# Side-chain swaps in a minibinder against a Death on curing protein

The target was a Death on curing protein from Micromonosporaceae, possibly a single domain of it. Its mostly helical site combined exposed nonpolar side chains with several acidic ones.

Target sequence: MDLIDQHERDAAEHLAAHGLRVDAGCVPIVRDILIRETRHEADFYAGTGTVPGNTELMRICAVQLWHAGAVEDALLLSRARGTSMDATGAIDAELMLGAGVARTQEYVSALRTDEARQILDEIAWV

Starting 80-residue minibinder: RRRRRRGISNEEILEELIEILEEFFRRHPRYRPQFDFRKLREVFRSAPDASPEELLELLEERFGGRFRPLARIMRRILFA

Predicted starting complex, target first:
């Protein structure tokens, strides 16, 4: 009944259904879930949504994307982490580095955006 | 090994919690103004004999939605 308990159960169901190493065909599903929960968290703290994102589920999705190793997911994970204190604490910065430090830095630096600079700052603490 | 640490007092829990939060705010200063350490200390002072579960309930009542990082940190302290 408690929202925290509900979020933990939903995260556990997702993990049980997919494991930490999801099939390649399921990776888009994982991204969609992360984007959805990121939106919920952002809307909650902006005052335009009434239910916060499920940061436990976001953490599981982050681990799944880390294993998948696509360098572009550093962007999704940085956006998820930046929505709130809870999301920042739930998603360790290391999870943005599934493609490895060097490849991630190369990819992100080439984007030449303010978002890219924020990601580089975040991973410097890793 | 998810065993509860024996002999840890509520004062020790509070001091470890503050240490972890101060490290977090050092790395993420934008969140520091959102957090009231005096209120945190008041909760622990008001219930010196509370179990960890009772402390978590009090923290949720006093901090609302900003409580969730505290719950994670407390579990890390208790079940290291």
């Amino acid at each position: 009944m408690d929202l925290i308990d509900q979020h933990e159960r939903d995260a556990a169901e997702h993990l049980a259904a997919h494991g930490l190493r999801v099939d390649a065909g399921c990776v888009p599903i994982v991204r969609d879930i992360l984007i959805r929960e990121t939106r919920h968290e952002a809307d909650f703290y902006a005052g335009t949504g009434t239910v916060p994102g499920n940061t436990e589920l976001m953490r599981i999705c982050a681990v799944q994307l880390w294993h998948a190793g696509a360098v572009e997911d550093a962007l999704l994970l940085s956006r998820a982490r930046g929505t709130s204190m809870d999301a920042t604490g739930a998603i360790d910065a290391e999870l943005m580095l599934g493609a490895g430090v060097a490849r991630t830095q190369e990819y992100v630096s080439a984007l030449r955006t303010d978002e890219a600079r924020q990601i580089l700052d975040e991973i410097a603490w890793v | 090994r998810r065993r509860r640490r024996r002999g840890i007092s509520n004062e020790e829990i509070l001091e470890e919690l503050i240490e972890i939060l101060e490290e977090f705010f050092r790395r993420h200063p934008r969140y520091r103004p959102q957090f009231d350490f005096r209120k945190l200390r008041e909760v622990f002072r008001s219930a010196p004999d509370a179990s960890p579960e009772e402390l978590l309930e009090l923290l949720e009542e006093r901090f609302g939605g900003r409580f969730r990082p505290l719950a994670r940190i407390m579990r890390r302290i208790l079940f290291a």

All structures and binding outcomes here were computed, not measured.

Initially, binder F24, F25, H28 and Y31 gathered around target M85 and T88, while binder R68 and R72 reached target E41, E56 and D86. Each mutant was built on the incumbent, the best design so far, and compared with it.

## E60L/G65V/R72Y

With E60L/G65V/R72Y introduced, predicted affinity fell. In the incumbent, R72 on binder helix 5 formed salt bridges with target E56 and D86, binder E60 sat near the like-charged target D2, and binder G65 grazed target Y45. The mutant could not be placed reliably, so no swap could be singled out.

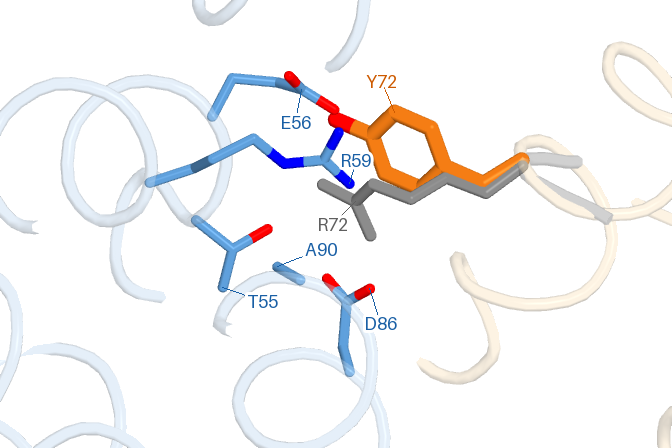
R72Y overlaid on the earlier pose, with the old side chain gray, the new one orange and target T55, E56, R59, D86 and A90 blue. In every panel, a dashed line is a polar contact in that particular model; the discussion ignores those that don't recur across predictions.

## L21Y/Y31N

The model suggested that L21Y/Y31N left affinity lower than before. Y31, on binder helix 2, had lain against target M85 and hydrogen-bonded to target T88 and the S84 backbone, whereas binder L21 only brushed M85. Asparagine may have been too short to replace the ring, although the pose was uncertain and L21Y could have contributed.

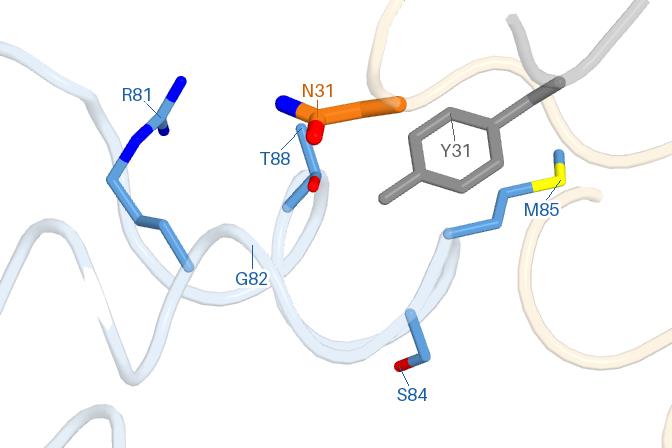
Y31N overlaid on the earlier pose beside target S84, M85 and T88.

## L17I

Relative to the incumbent, L17I was predicted to bind better, and it was carried forward. Neither leucine nor isoleucine at this position in binder helix 1 touched the target steadily, so the contacts did not explain the gain.

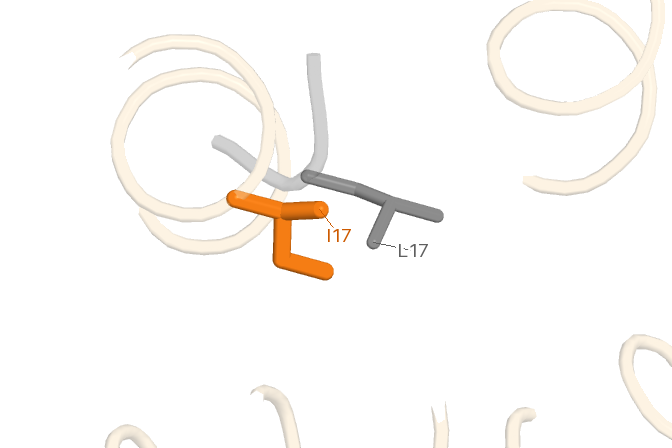
L17I, with no target residue near enough to draw.

## R27N

For R27N, predicted affinity was flagged sharply down. R27, on binder helix 1, had only skimmed target W125, and the mutant had no dependable pose. Such a faint contact did not account for so large a loss.

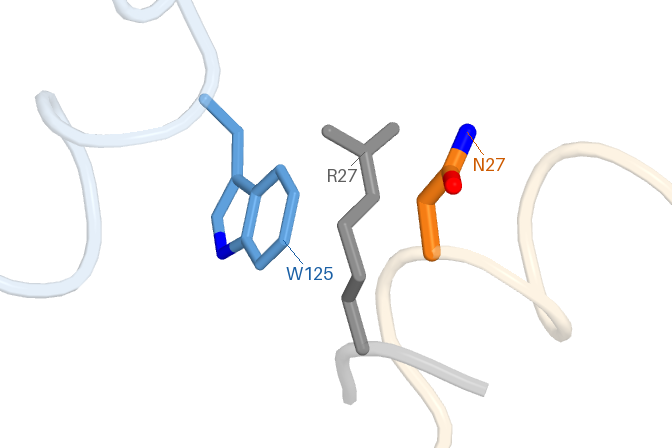
R27N beside target W125.

## R72L/R76Q

With R72L/R76Q introduced, computed affinity fell steeply. Both swaps lay in binder helix 5, where R76 had no stable partner. Leucine could not reproduce R72's hydrogen bond to target T55 or its salt bridges with target E56 and D86. That was a plausible cost, but there was no trustworthy pose to confirm it.

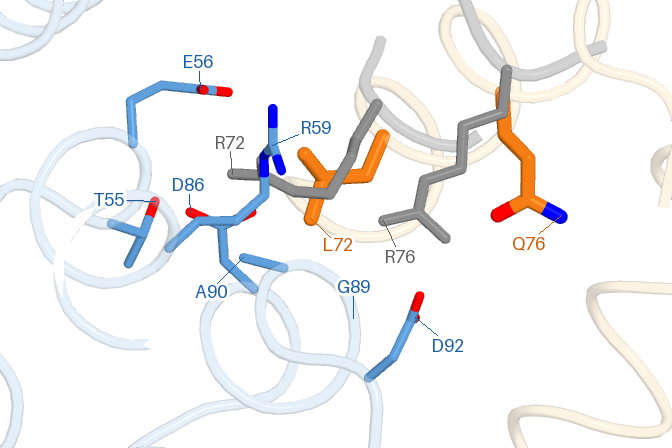
R72L/R76Q overlaid on the earlier pose near target T55, E56, R59 and D86.

## F24L/R27K

The model put affinity far lower after F24L/R27K. F24, on binder helix 1, had rested against target M85 and T88, while binder R27 grazed target W125. The smaller leucine perhaps covered the methionine less well, but the placement was unresolved and the swaps were not separated.

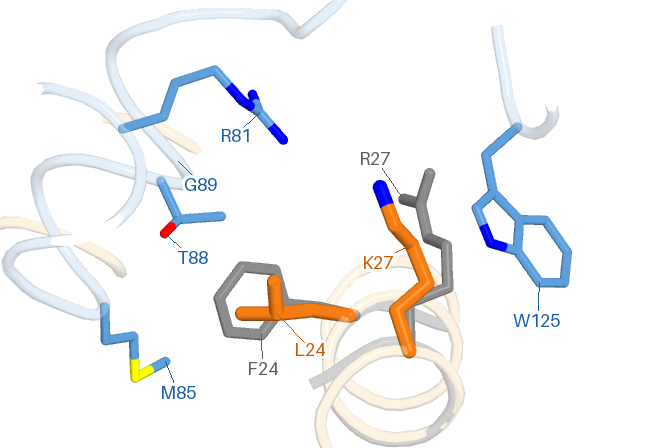
F24L/R27K overlaid on the earlier pose near target M85, T88 and W125.

## A47S/E60R/P69F

Relative to the incumbent, A47S/E60R/P69F was expected to bind better, and all three swaps were kept. On binder helix 4, E60R exchanged contacts with target M1 for a salt bridge to target D2. On binder helix 5, F69 retained proline's contacts with target M85 and D86, reached target G89 and added a backbone hydrogen bond to D86. Binder loop position 47 made no steady contact either way.

Elsewhere, binder R68 gained contact with target P52, and binder R72 lost its bridge to target D86. Better charge matching, a broader nonpolar surface or both may have helped.

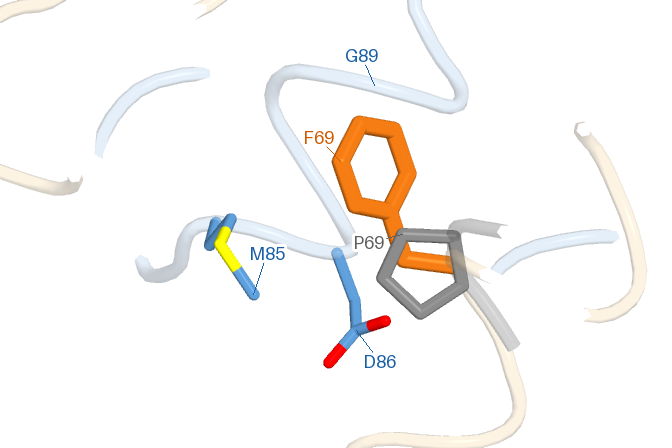
P69F beside target M85, D86 and G89.

## R27H

For R27H, predicted affinity read roughly flat, and the incumbent stayed. Binder R27 by now lay against target W125, and histidine did likewise, suggesting that this contact did not require arginine.

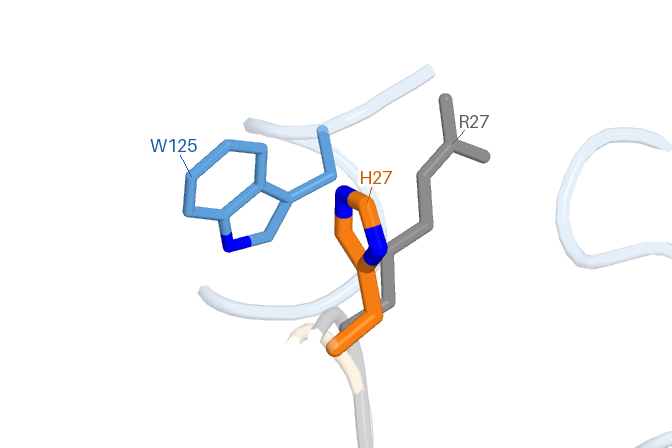
R27H beside target W125.

## R27Y/Q34M/R75H

With R27Y/Q34M/R75H introduced, expected affinity dropped sharply. On binder helix 5, R75H removed a salt bridge to target E8, plausibly because histidine is shorter and mostly neutral. Binder Y27 only brushed target W125, binder position 34 lost its faint touch on target M85, and binder E57 came near the like-charged target D2. Any of these could have contributed.

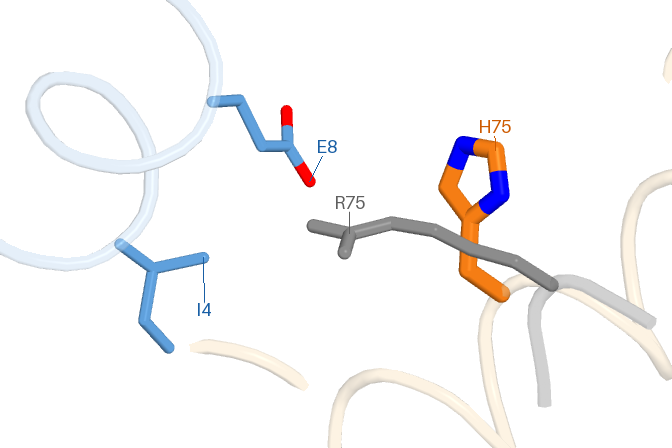
R75H beside target I4 and E8.

## F24M/R27F/R66T

The model suggested that F24M/R27F/R66T left affinity much lower. Binder M24 kept target T88 but lost M85, and binder loop residue T66 no longer grazed that methionine. Binder F69 also lost target G89.

New contacts did appear: binder F27 met target Q118, D121 and E122 as well as W125, and binder H28, R30 and Y31 gained hydrogen bonds. These apparently did not compensate, perhaps because covering target M85 mattered more.

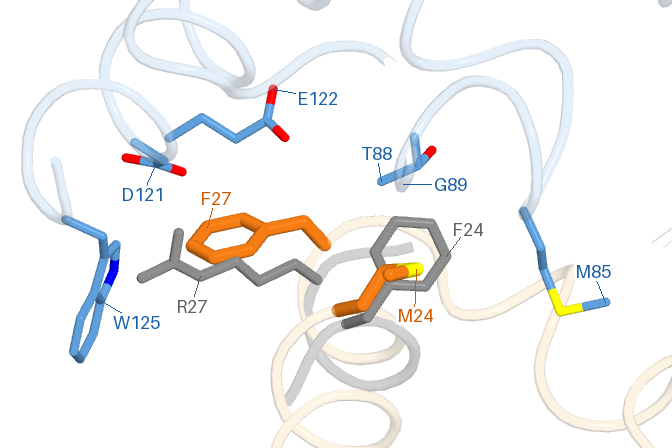
F24M/R27F, with the old binder overlaid on the new pose, near target M85, T88, D121, E122 and W125.

## F24W/R72A/R75N

Relative to the incumbent, F24W/R72A/R75N was predicted to bind far worse. The swaps removed the charges that paired with target E56 and E8 and enlarged the ring facing target M85 and T88. Lost attraction and crowding were both possible, but the pose was too uncertain to distinguish them.

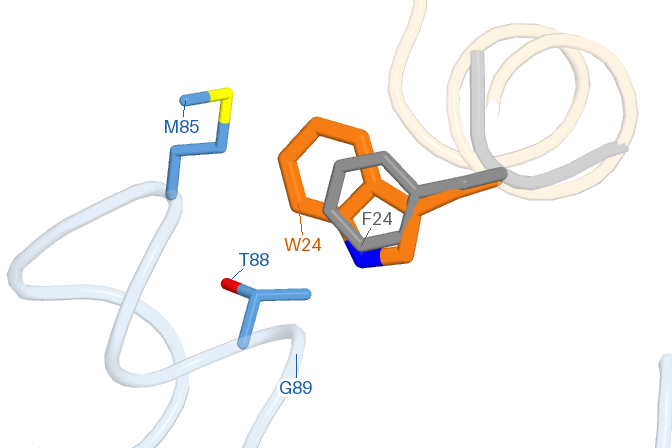
F24W overlaid on the earlier pose beside target M85, T88 and G89.

## R27S/F69N/R72Y

For R27S/F69N/R72Y, computed affinity registered about level, and the swaps were not kept. Binder S27 left target W125, and binder N69 gave up the ring's packing but hydrogen-bonded to target D86. Binder Y72 replaced a salt bridge with packing against target I4, E8 and E56, while binder H28 gained a hydrogen bond to target R81. Gains and losses may have cancelled, and in this combination binder R27, F69 and R72 were replaceable.

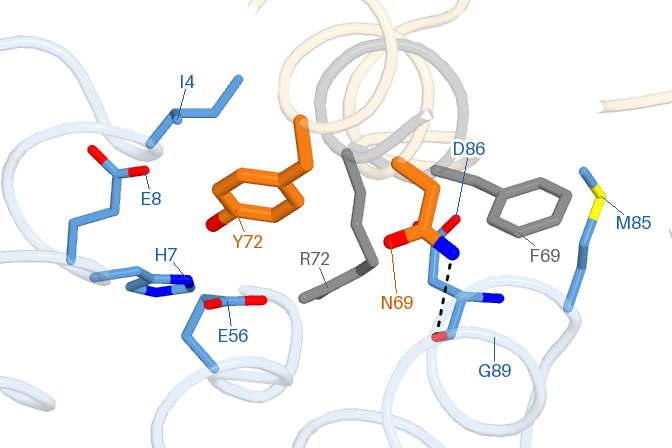
F69N/R72Y near target I4, E8, E56, M85 and D86.

## Y31I

With Y31I introduced, predicted affinity fell heavily, and no reliable pose emerged. This lone swap isolated binder position 31. Isoleucine is nonpolar but lacks tyrosine's ring and hydroxyl, so hydrophobicity alone seemed insufficient against target S84, M85 and T88, consistent with the earlier mutant containing Y31N.

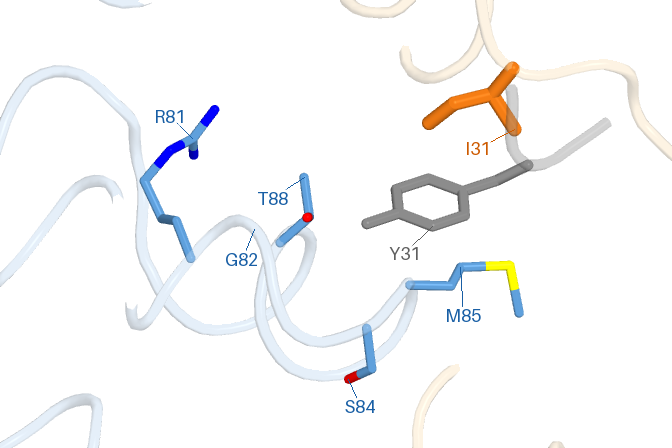
Y31I overlaid on the earlier pose beside target S84, M85 and T88.

## R26E/R75K

The model indicated higher affinity with R26E/R75K, which became the incumbent. Binder K75 preserved the salt bridge to target E8, while position 26 on binder helix 1 had no lasting contact before or after. Lysine appeared adequate opposite E8, but the contacts left the improvement unexplained.

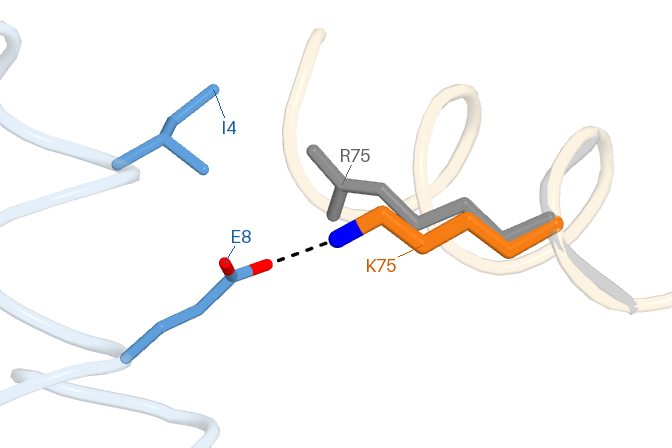
R75K beside target I4 and E8.

## R68F

Relative to the incumbent, R68F was expected to bind much more weakly. R68, on binder helix 5, had bridged target E41 and D86 and hydrogen-bonded to the target G53 backbone. Phenylalanine settled against target L3, I4 and P52, and binder R27, R60 and F67 lost their contacts with target W125, D2 and I4, respectively. Nonpolar packing seemed a poor substitute for a charged anchor between two acids.

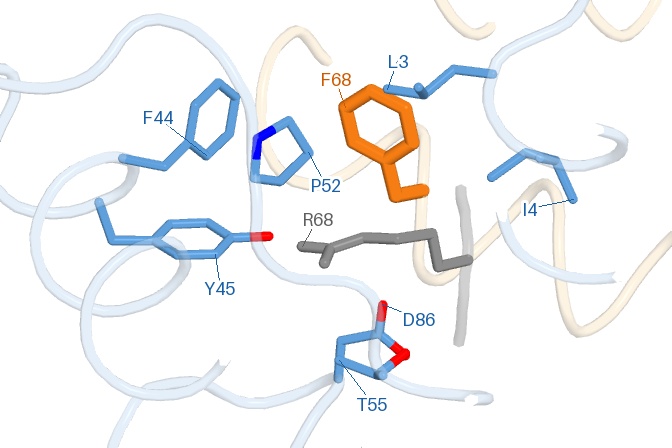
R68F near target L3, I4, P52 and D86.

## F67V/I73L/F79Y

For F67V/I73L/F79Y, predicted affinity was flagged up, and the swaps were retained. On binder helix 5, the smaller V67 still touched target I4, while binder positions 73 and 79 remained without steady partners. Binder F35 gained contact with target M85, binder A71 met target I4, and binder R68 added a backbone hydrogen bond to target D86. The binder may have seated more closely, though no swap could be credited alone.

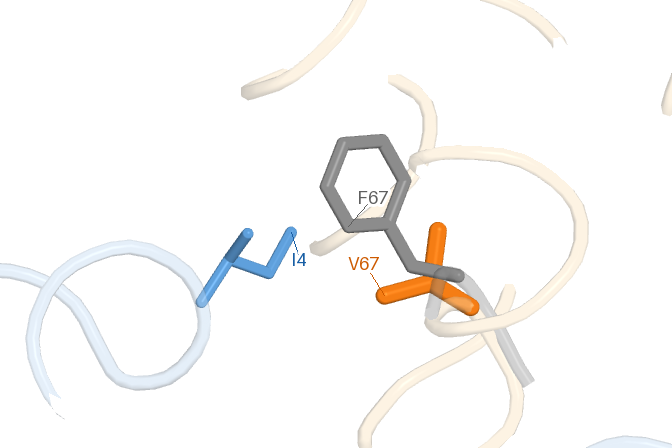
F67V beside target I4.

## Final design

The best design carried L17I/R26E/A47S/E60R/F67V/P69F/I73L/R75K/F79Y. It was predicted to bind far better than the start, with a confidently modelled interface.

Final sequence: RRRRRRGISNEEILEEIIEILEEFFERHPRYRPQFDFRKLREVFRSSPDASPEELLELLRERFGGRVRFLARLMKRILYA

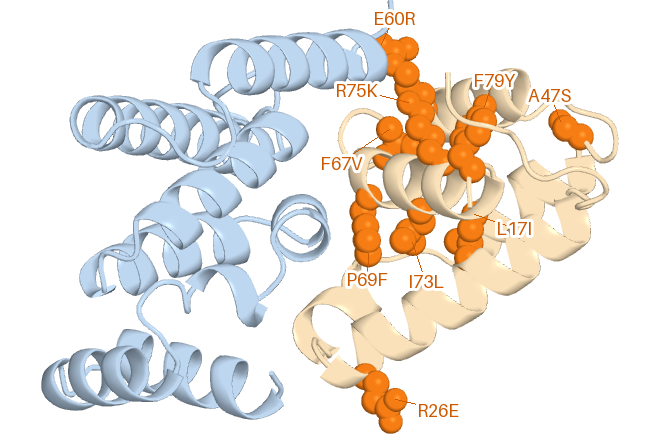
The final complex, with the target pale blue, the binder pale orange and side chains that differ from the start as orange spheres.

## What the predictions favored

The clearest preferences were tyrosine at binder position 31, packing and hydrogen-bonding around target S84, M85 and T88, and arginine at binder position 68, between target E41 and D86. A lone nonpolar swap at either caused a large predicted loss.

Combined swaps gave weaker support for binder F24 and F69 over target M85, a compact nonpolar residue at binder position 67 beside target I4, and positive side chains at binder positions 60 and 75 near target D2 and E8. Binder position 72 accommodated arginine opposite target E56, or tyrosine in one combination.

The predictions argued against asparagine at binder position 27 and, less directly, against replacing binder F24, shrinking binder R72 to leucine or alanine, or removing the positive charge opposite target E8.